Replacements in a minibinder against MalR

The target was the putative regulatory protein MalR from Bacteroidota.

Target sequence: MNPRKENSTNHINELYWKDRCGIAFTLATIGGRWKINILSYLLNEGKLRYSELRKRLVGISERMLIAKLKELEHDKLINRIVYQQVPPKVEYELTELGRSLEEILNLMDRWGEDNLPESML

Starting minibinder sequence: GASPETQYRYWSYRLLSAALENAIFIAELQRARAGDGREGRRRKRELQALIDDLTERAYEAEDVIEELMDLQ

Predicted structure:
């Protein structure tokens, strides 16, 4: 049997993550209370200003919101758009990668709605 | 590029932070559903103490995450 030439990985990180569950990577990337909500608002409402996100995310501290936005931007799930004006305006929107999560988020929401215990209503 | 050990620590703390956020959320839901009687008020105080502690742990995790981002 003639083996095909395999593409080599470019760094140890790729090999490391191949040995881990994709669910764990997904949880680390979009898991947690706030990132799911941020992604959902941007998916459903489009581009939002920082203040609009803050208002929608009731109970979030500014420190936590800034941290979560940095993580989402670092993961290339959102773009931070700075408008050159006075005063400066900053907005956030999903990247193409961020929008690819739509079906996953919709499935999570549908499963949750279908299985939400009455004690949570 | 960051070392494999730094990458492992980074993603491990990312997962920890997410877990802490979820734990806080559950505790907040339980606090909101506790009653207003003597037992309910006691439970609210216990849950608030837990929420406060978990929140401090979450901020500590985020500090580590930010530090490790700077090494990426």
């Amino acid at each position: 049997m003639n083996p095909r030439k395999e593409n080599s990985t470019n760094h140890i990180n790729e090999l490391y993550w191949k040995d881990r569950c994709g669910i764990a990577f997904t949880l680390a990337t979009i898991g947690g209370r706030w990132k799911i909500n941020i992604l959902s608002y941007l998916l459903n409402e489009g581009k939002l200003r920082y203040s609009e996100l803050r208002k929608r995310l009731v109970g979030i501290s500014e420190r936590m919101l800034i941290a979560k936005l940095k993580e989402l931007e670092h993961d290339k799930l959102i773009n931070r758009i700075v408008y050159q004006q006075v005063p400066p305006k900053v907005e956030y929107e999903l990247t193409e990668l961020g929008r690819s999560l739509e079906e996953i988020l919709n499935l999570m929401d549908r499963w949750g709605e279908d299985n939400l215990p009455e004690s949570m209503l | 590029g960051a070392s494999p050990e730094t990458q492992y620590r980074y993603w491990s703390y990312r997962l920890l932070s997410a877990a802490l956020e979820n734990a806080i959320f559950i505790a907040e839901l339980q606090r909101a559903r506790a009653g207003d009687g003597r037992e309910g008020r006691r439970r609210k105080r216990e849950l608030q103490a837990l929420i406060d502690d978990l929140t401090e742990r979450a901020y500590e995790a985020e500090d580590v995450i930010e530090e490790l981002m700077d090494l990426q």

All structures and outcomes were computed rather than measured, each effect coming from a comparison of how the modelled interfaces were rated.

The first mutant, Q72M, scored level with the starting design. Glutamine and methionine alike only grazed the target's H74 from the loop at the binder's C-terminus, which suggested that the position contributed little. The starting design remained the incumbent.

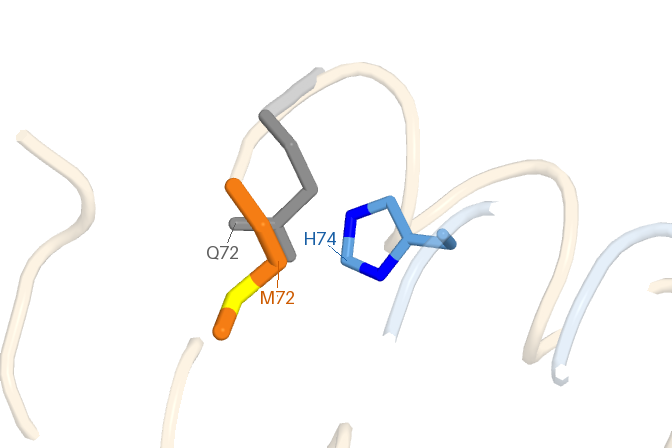
Q72M beside target H74, with the old side chain in gray, the new one in orange and the target in blue. Only one of the repeated predictions is pictured each time, with dashes for its possible hydrogen bonds; only those that persist from model to model count as bonds in the text.

A18N, in the binder's first helix, was predicted to stabilize the complex. Alanine had simply rested against the target's G31. Asparagine lay against both G31 and G32 and hydrogen-bonded to the target backbone at L27 and A28. Glycines leave the nearby main chain accessible, which probably suited a small amide. The replacement was carried forward.

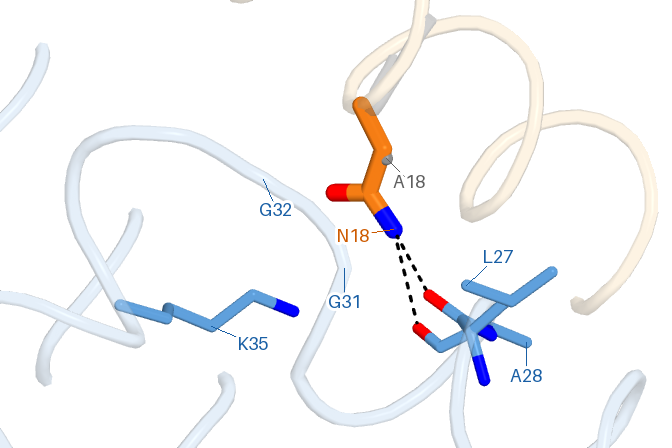
A18N with target residues L27, A28, G31, G32 and K35.

D63S, in the second helix, scored below the incumbent. The aspartate had formed a salt bridge with the target's R63, whereas serine offered only a hydrogen bond. The missing charge was the likely cost, and a new contact between binder M69 and target K70 did not make up for it.

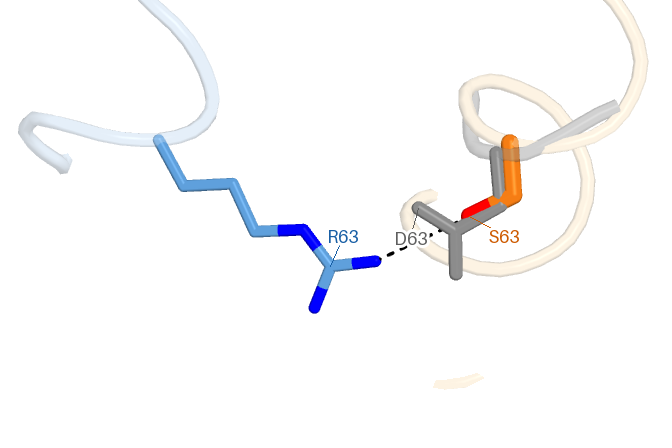
D63S on the binder, next to the target's R63.

Y59E, also in the second helix, was predicted to weaken binding. Tyrosine had hydrogen-bonded to the target's S61 and leaned against R63 and M64. Glutamate made only a backbone hydrogen bond with R63 and formed no salt bridge despite their opposite charges, so there was apparently little to compensate for the lost ring.

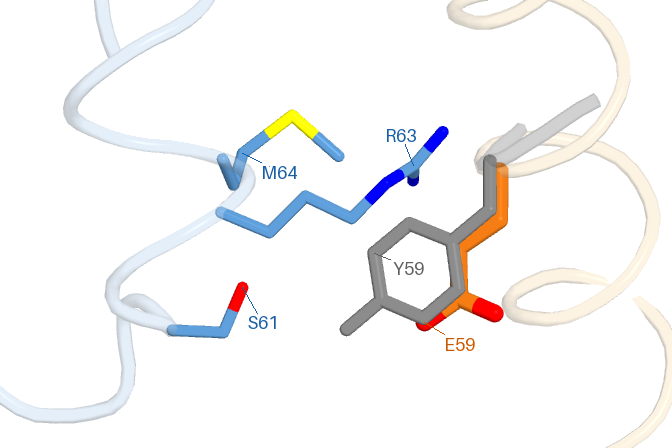
Y59E with target residues S61, R63 and M64.

I65A scored far below the incumbent. The isoleucine, in the second helix, had sat against the target's E71, and the mutant could not be placed on the target with confidence. The larger side chain may have supported the interface or the binder's own fold, but there were no reliable new contacts to tell which.

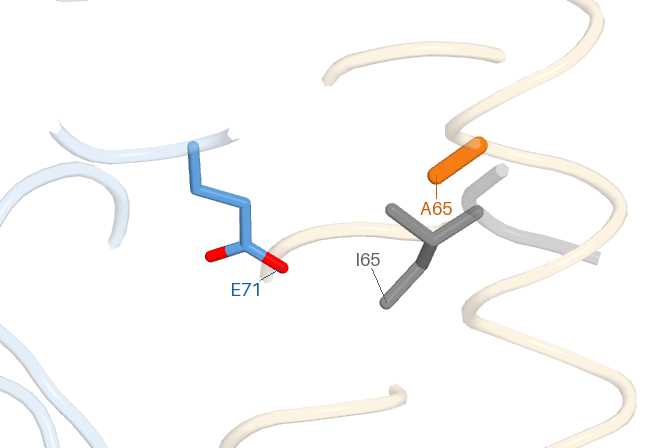
The I65A site and target E71.

E28K, a charge reversal in the first helix, was predicted to destabilize the complex. The salt bridge to the target's R33 disappeared, and lysine merely brushed the target's G59. A positive side chain was presumably a poor neighbour for the arginine.

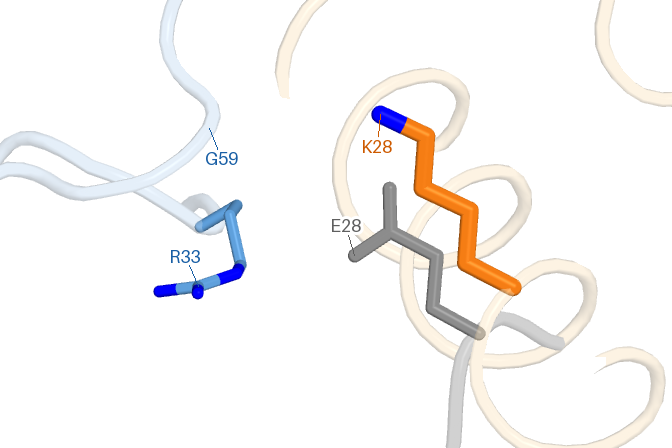
E28K with target residues R33 and G59.

With Y59H, the design scored below the incumbent. No dependable arrangement of the complex emerged, so the histidine's contacts were unknown. Its smaller, more polar ring may have been unable to reach the target's S61 while covering R63 and M64 as tyrosine had.

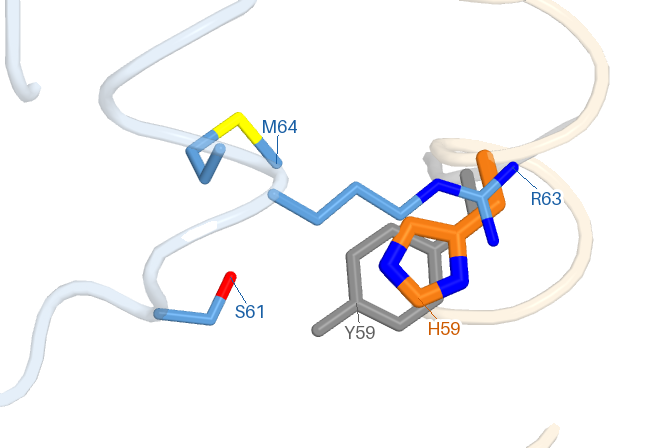
The Y59H site with target S61, R63 and M64.

L15D, in the first helix, was predicted to strengthen binding. Leucine's nonpolar contact with the target's L27 and A28 gave way to a hydrogen bond from aspartate to Y16. Binder W11 also gained a backbone hydrogen bond with target Y16, and binder N18 a hydrogen bond with target K35. This polar network seemed to outweigh the losses, which included hydrogen bonds from binder E21 and N22 to the target backbone. The mutant became the incumbent.

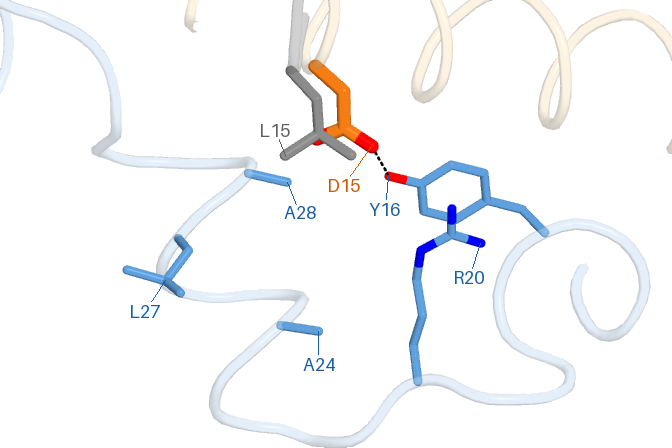
L15D among target residues Y16, R20, A24, L27 and A28.

F25Y, further along the first helix, scored above the incumbent. Both rings lay against the target's R33, so the contacts did not explain the gain, although a more polar ring might be better suited to the surroundings of an arginine. Tyrosine was kept alongside N18 and D15.

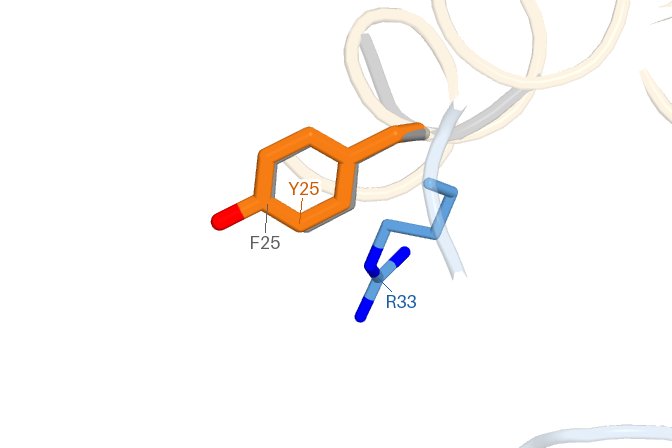
F25Y beside target R33.

S17Y/N18D was predicted to destabilize the complex severely. In the incumbent, S17 had hydrogen-bonded to the target's K68, and N18 to K35 and the backbone of L27 and A28. The mutant had no trustworthy placement. Tyrosine may have crowded the site, and aspartate cannot donate hydrogen bonds to backbone carbonyls as asparagine can, but the effects of the replacements could not be separated.

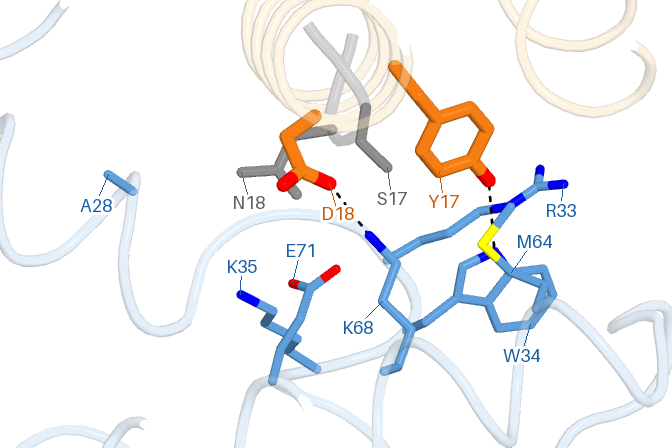
S17Y/N18D with target residues including A28, K35 and K68.

D15L, which restored the starting residue, scored far below the incumbent. Leucine returned to the target's L27 and A28, and binder N22 picked up hydrogen bonds to the target backbone, but the bonds from binder D15 to target Y16 and from binder N18 to target K35 were gone. This supported the earlier inference that the polar network mattered more than the nonpolar contact, now with Y25 present.

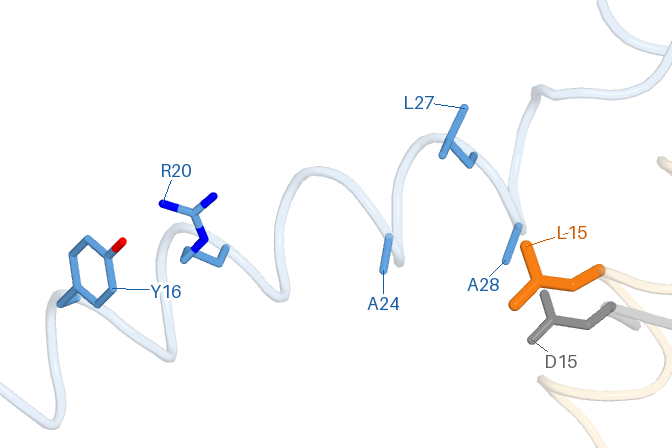
D15L with target Y16, R20, A24, L27 and A28.

E28D was predicted to weaken binding. Aspartate kept the negative charge but lost the salt bridge to the target's R33 and found no other consistent partner. The bond from binder N18 to target K35 also went. Taken with E28K, this suggested that the position needed glutamate's reach as well as its charge.

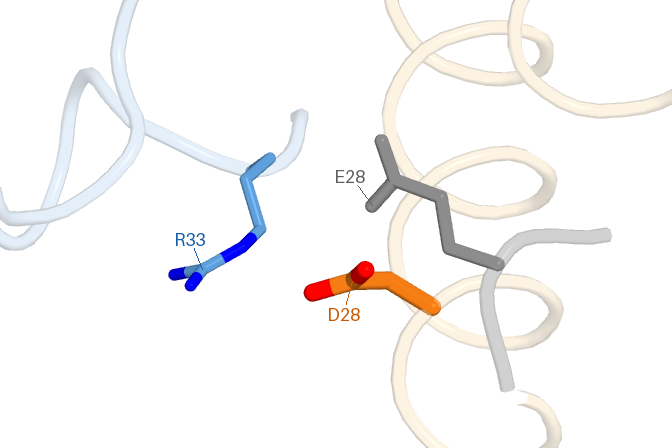
E28D near target R33.

The D63N mutant scored below the incumbent. Like serine before it, asparagine reduced the salt bridge with the target's R63 to a hydrogen bond. Because asparagine is close to aspartate in size and shape, the result pointed more clearly to charge as the useful property.

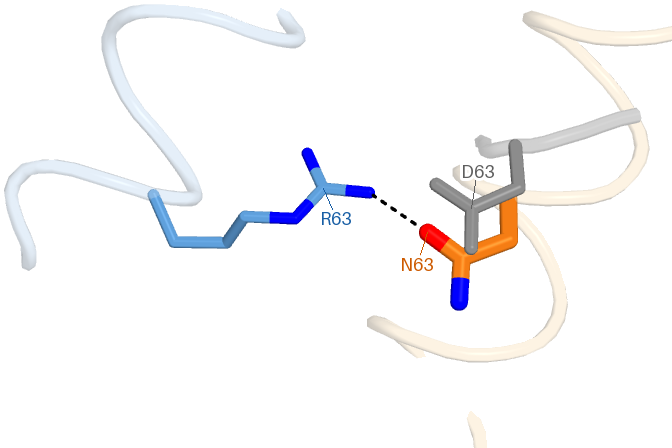
D63N on the binder, shown with the target's R63.

E21P/Y59R was predicted to weaken binding greatly. In the first helix, E21 had formed a salt bridge with the target's K68 and a hydrogen bond with the backbone of its R33, while proline retained only a contact with M64. Arginine at binder position 59 lay against the target's R63, a like charge, without tyrosine's contacts to S61 and M64. Binder E28 and E62 lost their salt bridges too. Proline may also have distorted the helix, though neither replacement could be blamed alone.

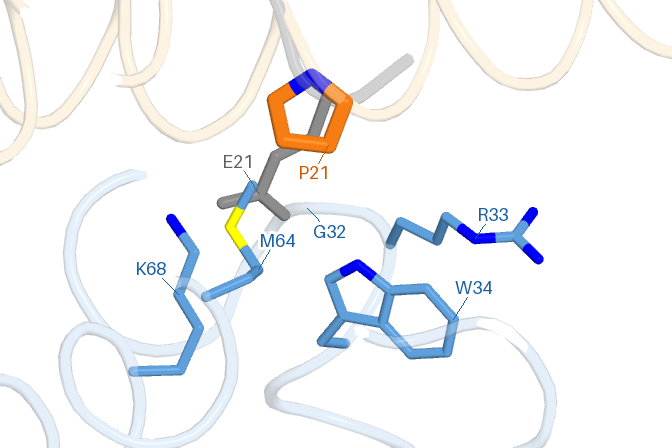
E21P with target residues G32, R33, W34, M64 and K68.

M69N, near the end of the second helix, scored far below the incumbent. Methionine had stretched across the target's E71 and H74, and asparagine made only a hydrogen bond to H74. Coverage by a long, flexible, nonpolar side chain appeared to be worth much more here than that polar link.

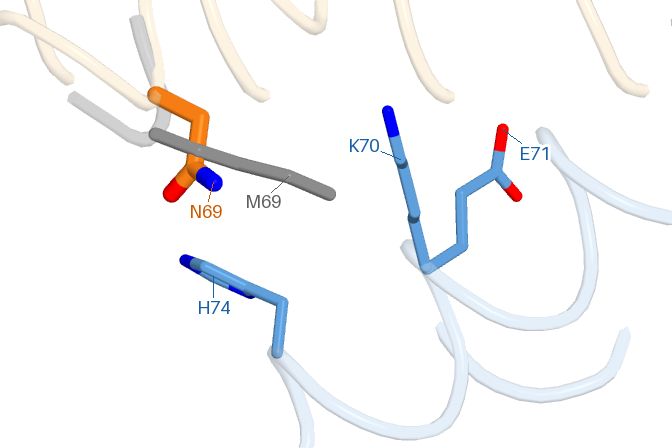
M69N with target K70, E71 and H74.

A58I, in the same helix, was predicted to destabilize the complex. Alanine had scarcely reached the target's M64. Isoleucine settled against it, but binder Y59 lost its own contact with that methionine, so the added bulk may have displaced a more useful interaction.

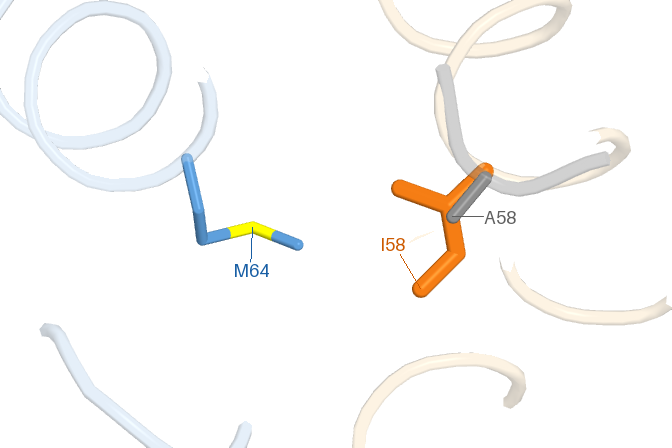
A58I beside target M64.

R14P, in the first helix, scored below the incumbent. Although close to the positive K35 of the target, arginine had formed salt bridges with E71 and D75 and hydrogen bonds with the backbone of A28 and T29. Proline only rested on A28, and binder N18 lost its bonds to target A28 and K35. The loss of these polar links, perhaps with strain in the helix, probably outweighed the packing gained along the second helix.

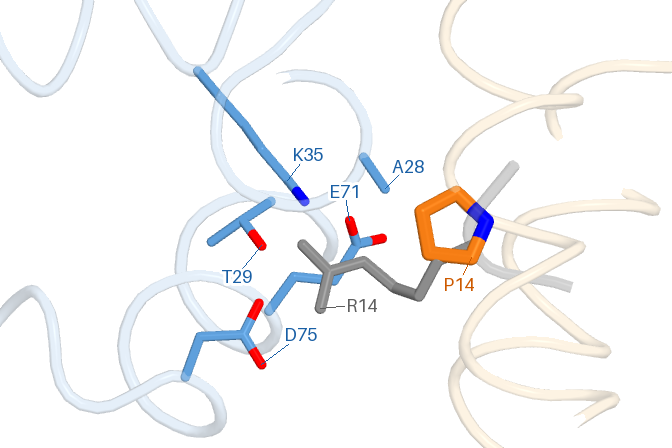
R14P with target residues A28, T29, K35, E71 and D75.

E21Y was predicted to destabilize the complex by a large margin. The ring made contact with the target's W34, M64 and K68, but it reproduced neither the salt bridge to K68 nor the hydrogen bond to the target backbone at R33. Binder N18 also lost its bond to target L27. The site seemed to need a carboxylate more than bulk, which was consistent with E21P/Y59R.

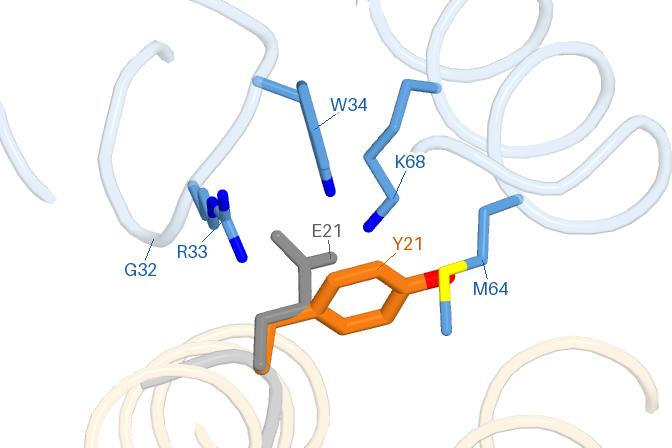
E21Y among target G32, R33, W34, M64 and K68.

E62A/E66I, in the second helix, scored above the incumbent. E62 had contacted the target's A67 and formed a salt bridge with K68, but it had also sat near the target's negative E71. Alanine only skimmed A67. At binder position 66, a salt bridge to the target's K70 was exchanged for isoleucine nestled against A67 and K70. Relief of repulsion, better nonpolar contact or both could have explained the gain, since neither replacement was tried alone. Both were carried forward.

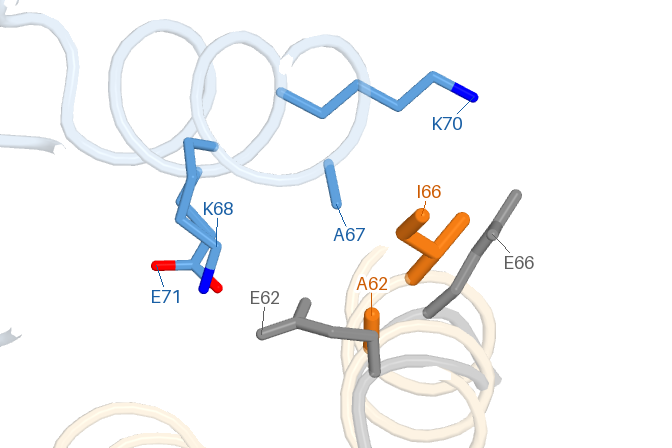
E62A/E66I with target residues A67, K68, K70 and E71.

The best design overall was therefore L15D/A18N/F25Y/E62A/E66I. It scored far above the starting design, and its interface was predicted with confidence.

Final sequence: GASPETQYRYWSYRDLSNALENAIYIAELQRARAGDGREGRRRKRELQALIDDLTERAYEAADVIIELMDLQ

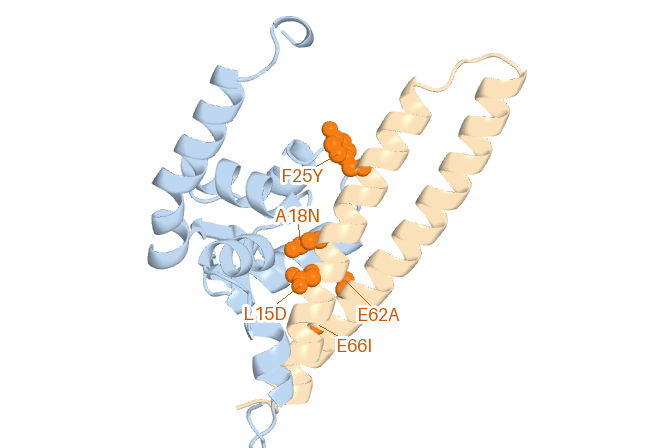
The whole final complex, with the target in pale blue, the binder in pale orange and side chains that differ from the start as orange spheres.

Along the binder's first helix, the predictions favored polar side chains able to engage the target's backbone from L27 to R33 and the charges around it. Arginine at 14 reached that backbone as well as the target's E71 and D75, a small amide at 18 fitted beside G31 and G32, and glutamate at 21 linked the R33 backbone with K68. Position 15 did better with aspartate than with leucine, and in the final model the aspartate both hydrogen-bonded to target Y16 and formed a salt bridge with target R20. The side chain of the target's R33 was best served by tyrosine at 25 and the full length of glutamate at 28. Binder Y8, Y10 and W11 added aromatic contacts, but their importance was not tested.

Along the second helix, the predictions favored tyrosine at 59 over the target's S61, R63 and M64, a negative charge at 63 for the target's R63, and sizeable nonpolar side chains at 65 and 69 by the target's E71, with the latter also covering H74. Alanine at 62 and isoleucine at 66 were preferred as a pair to the original glutamates, so not every salt bridge was worth keeping.

The predictions went against removing the acids at binder positions 21 and 63, shortening or reversing the one at 28, shrinking the side chains at 65 and 69, and adding bulk at 58 beside Y59. They also disfavored every replacement tried at 59, the S17Y/N18D pair and both mutants that put proline in the first helix.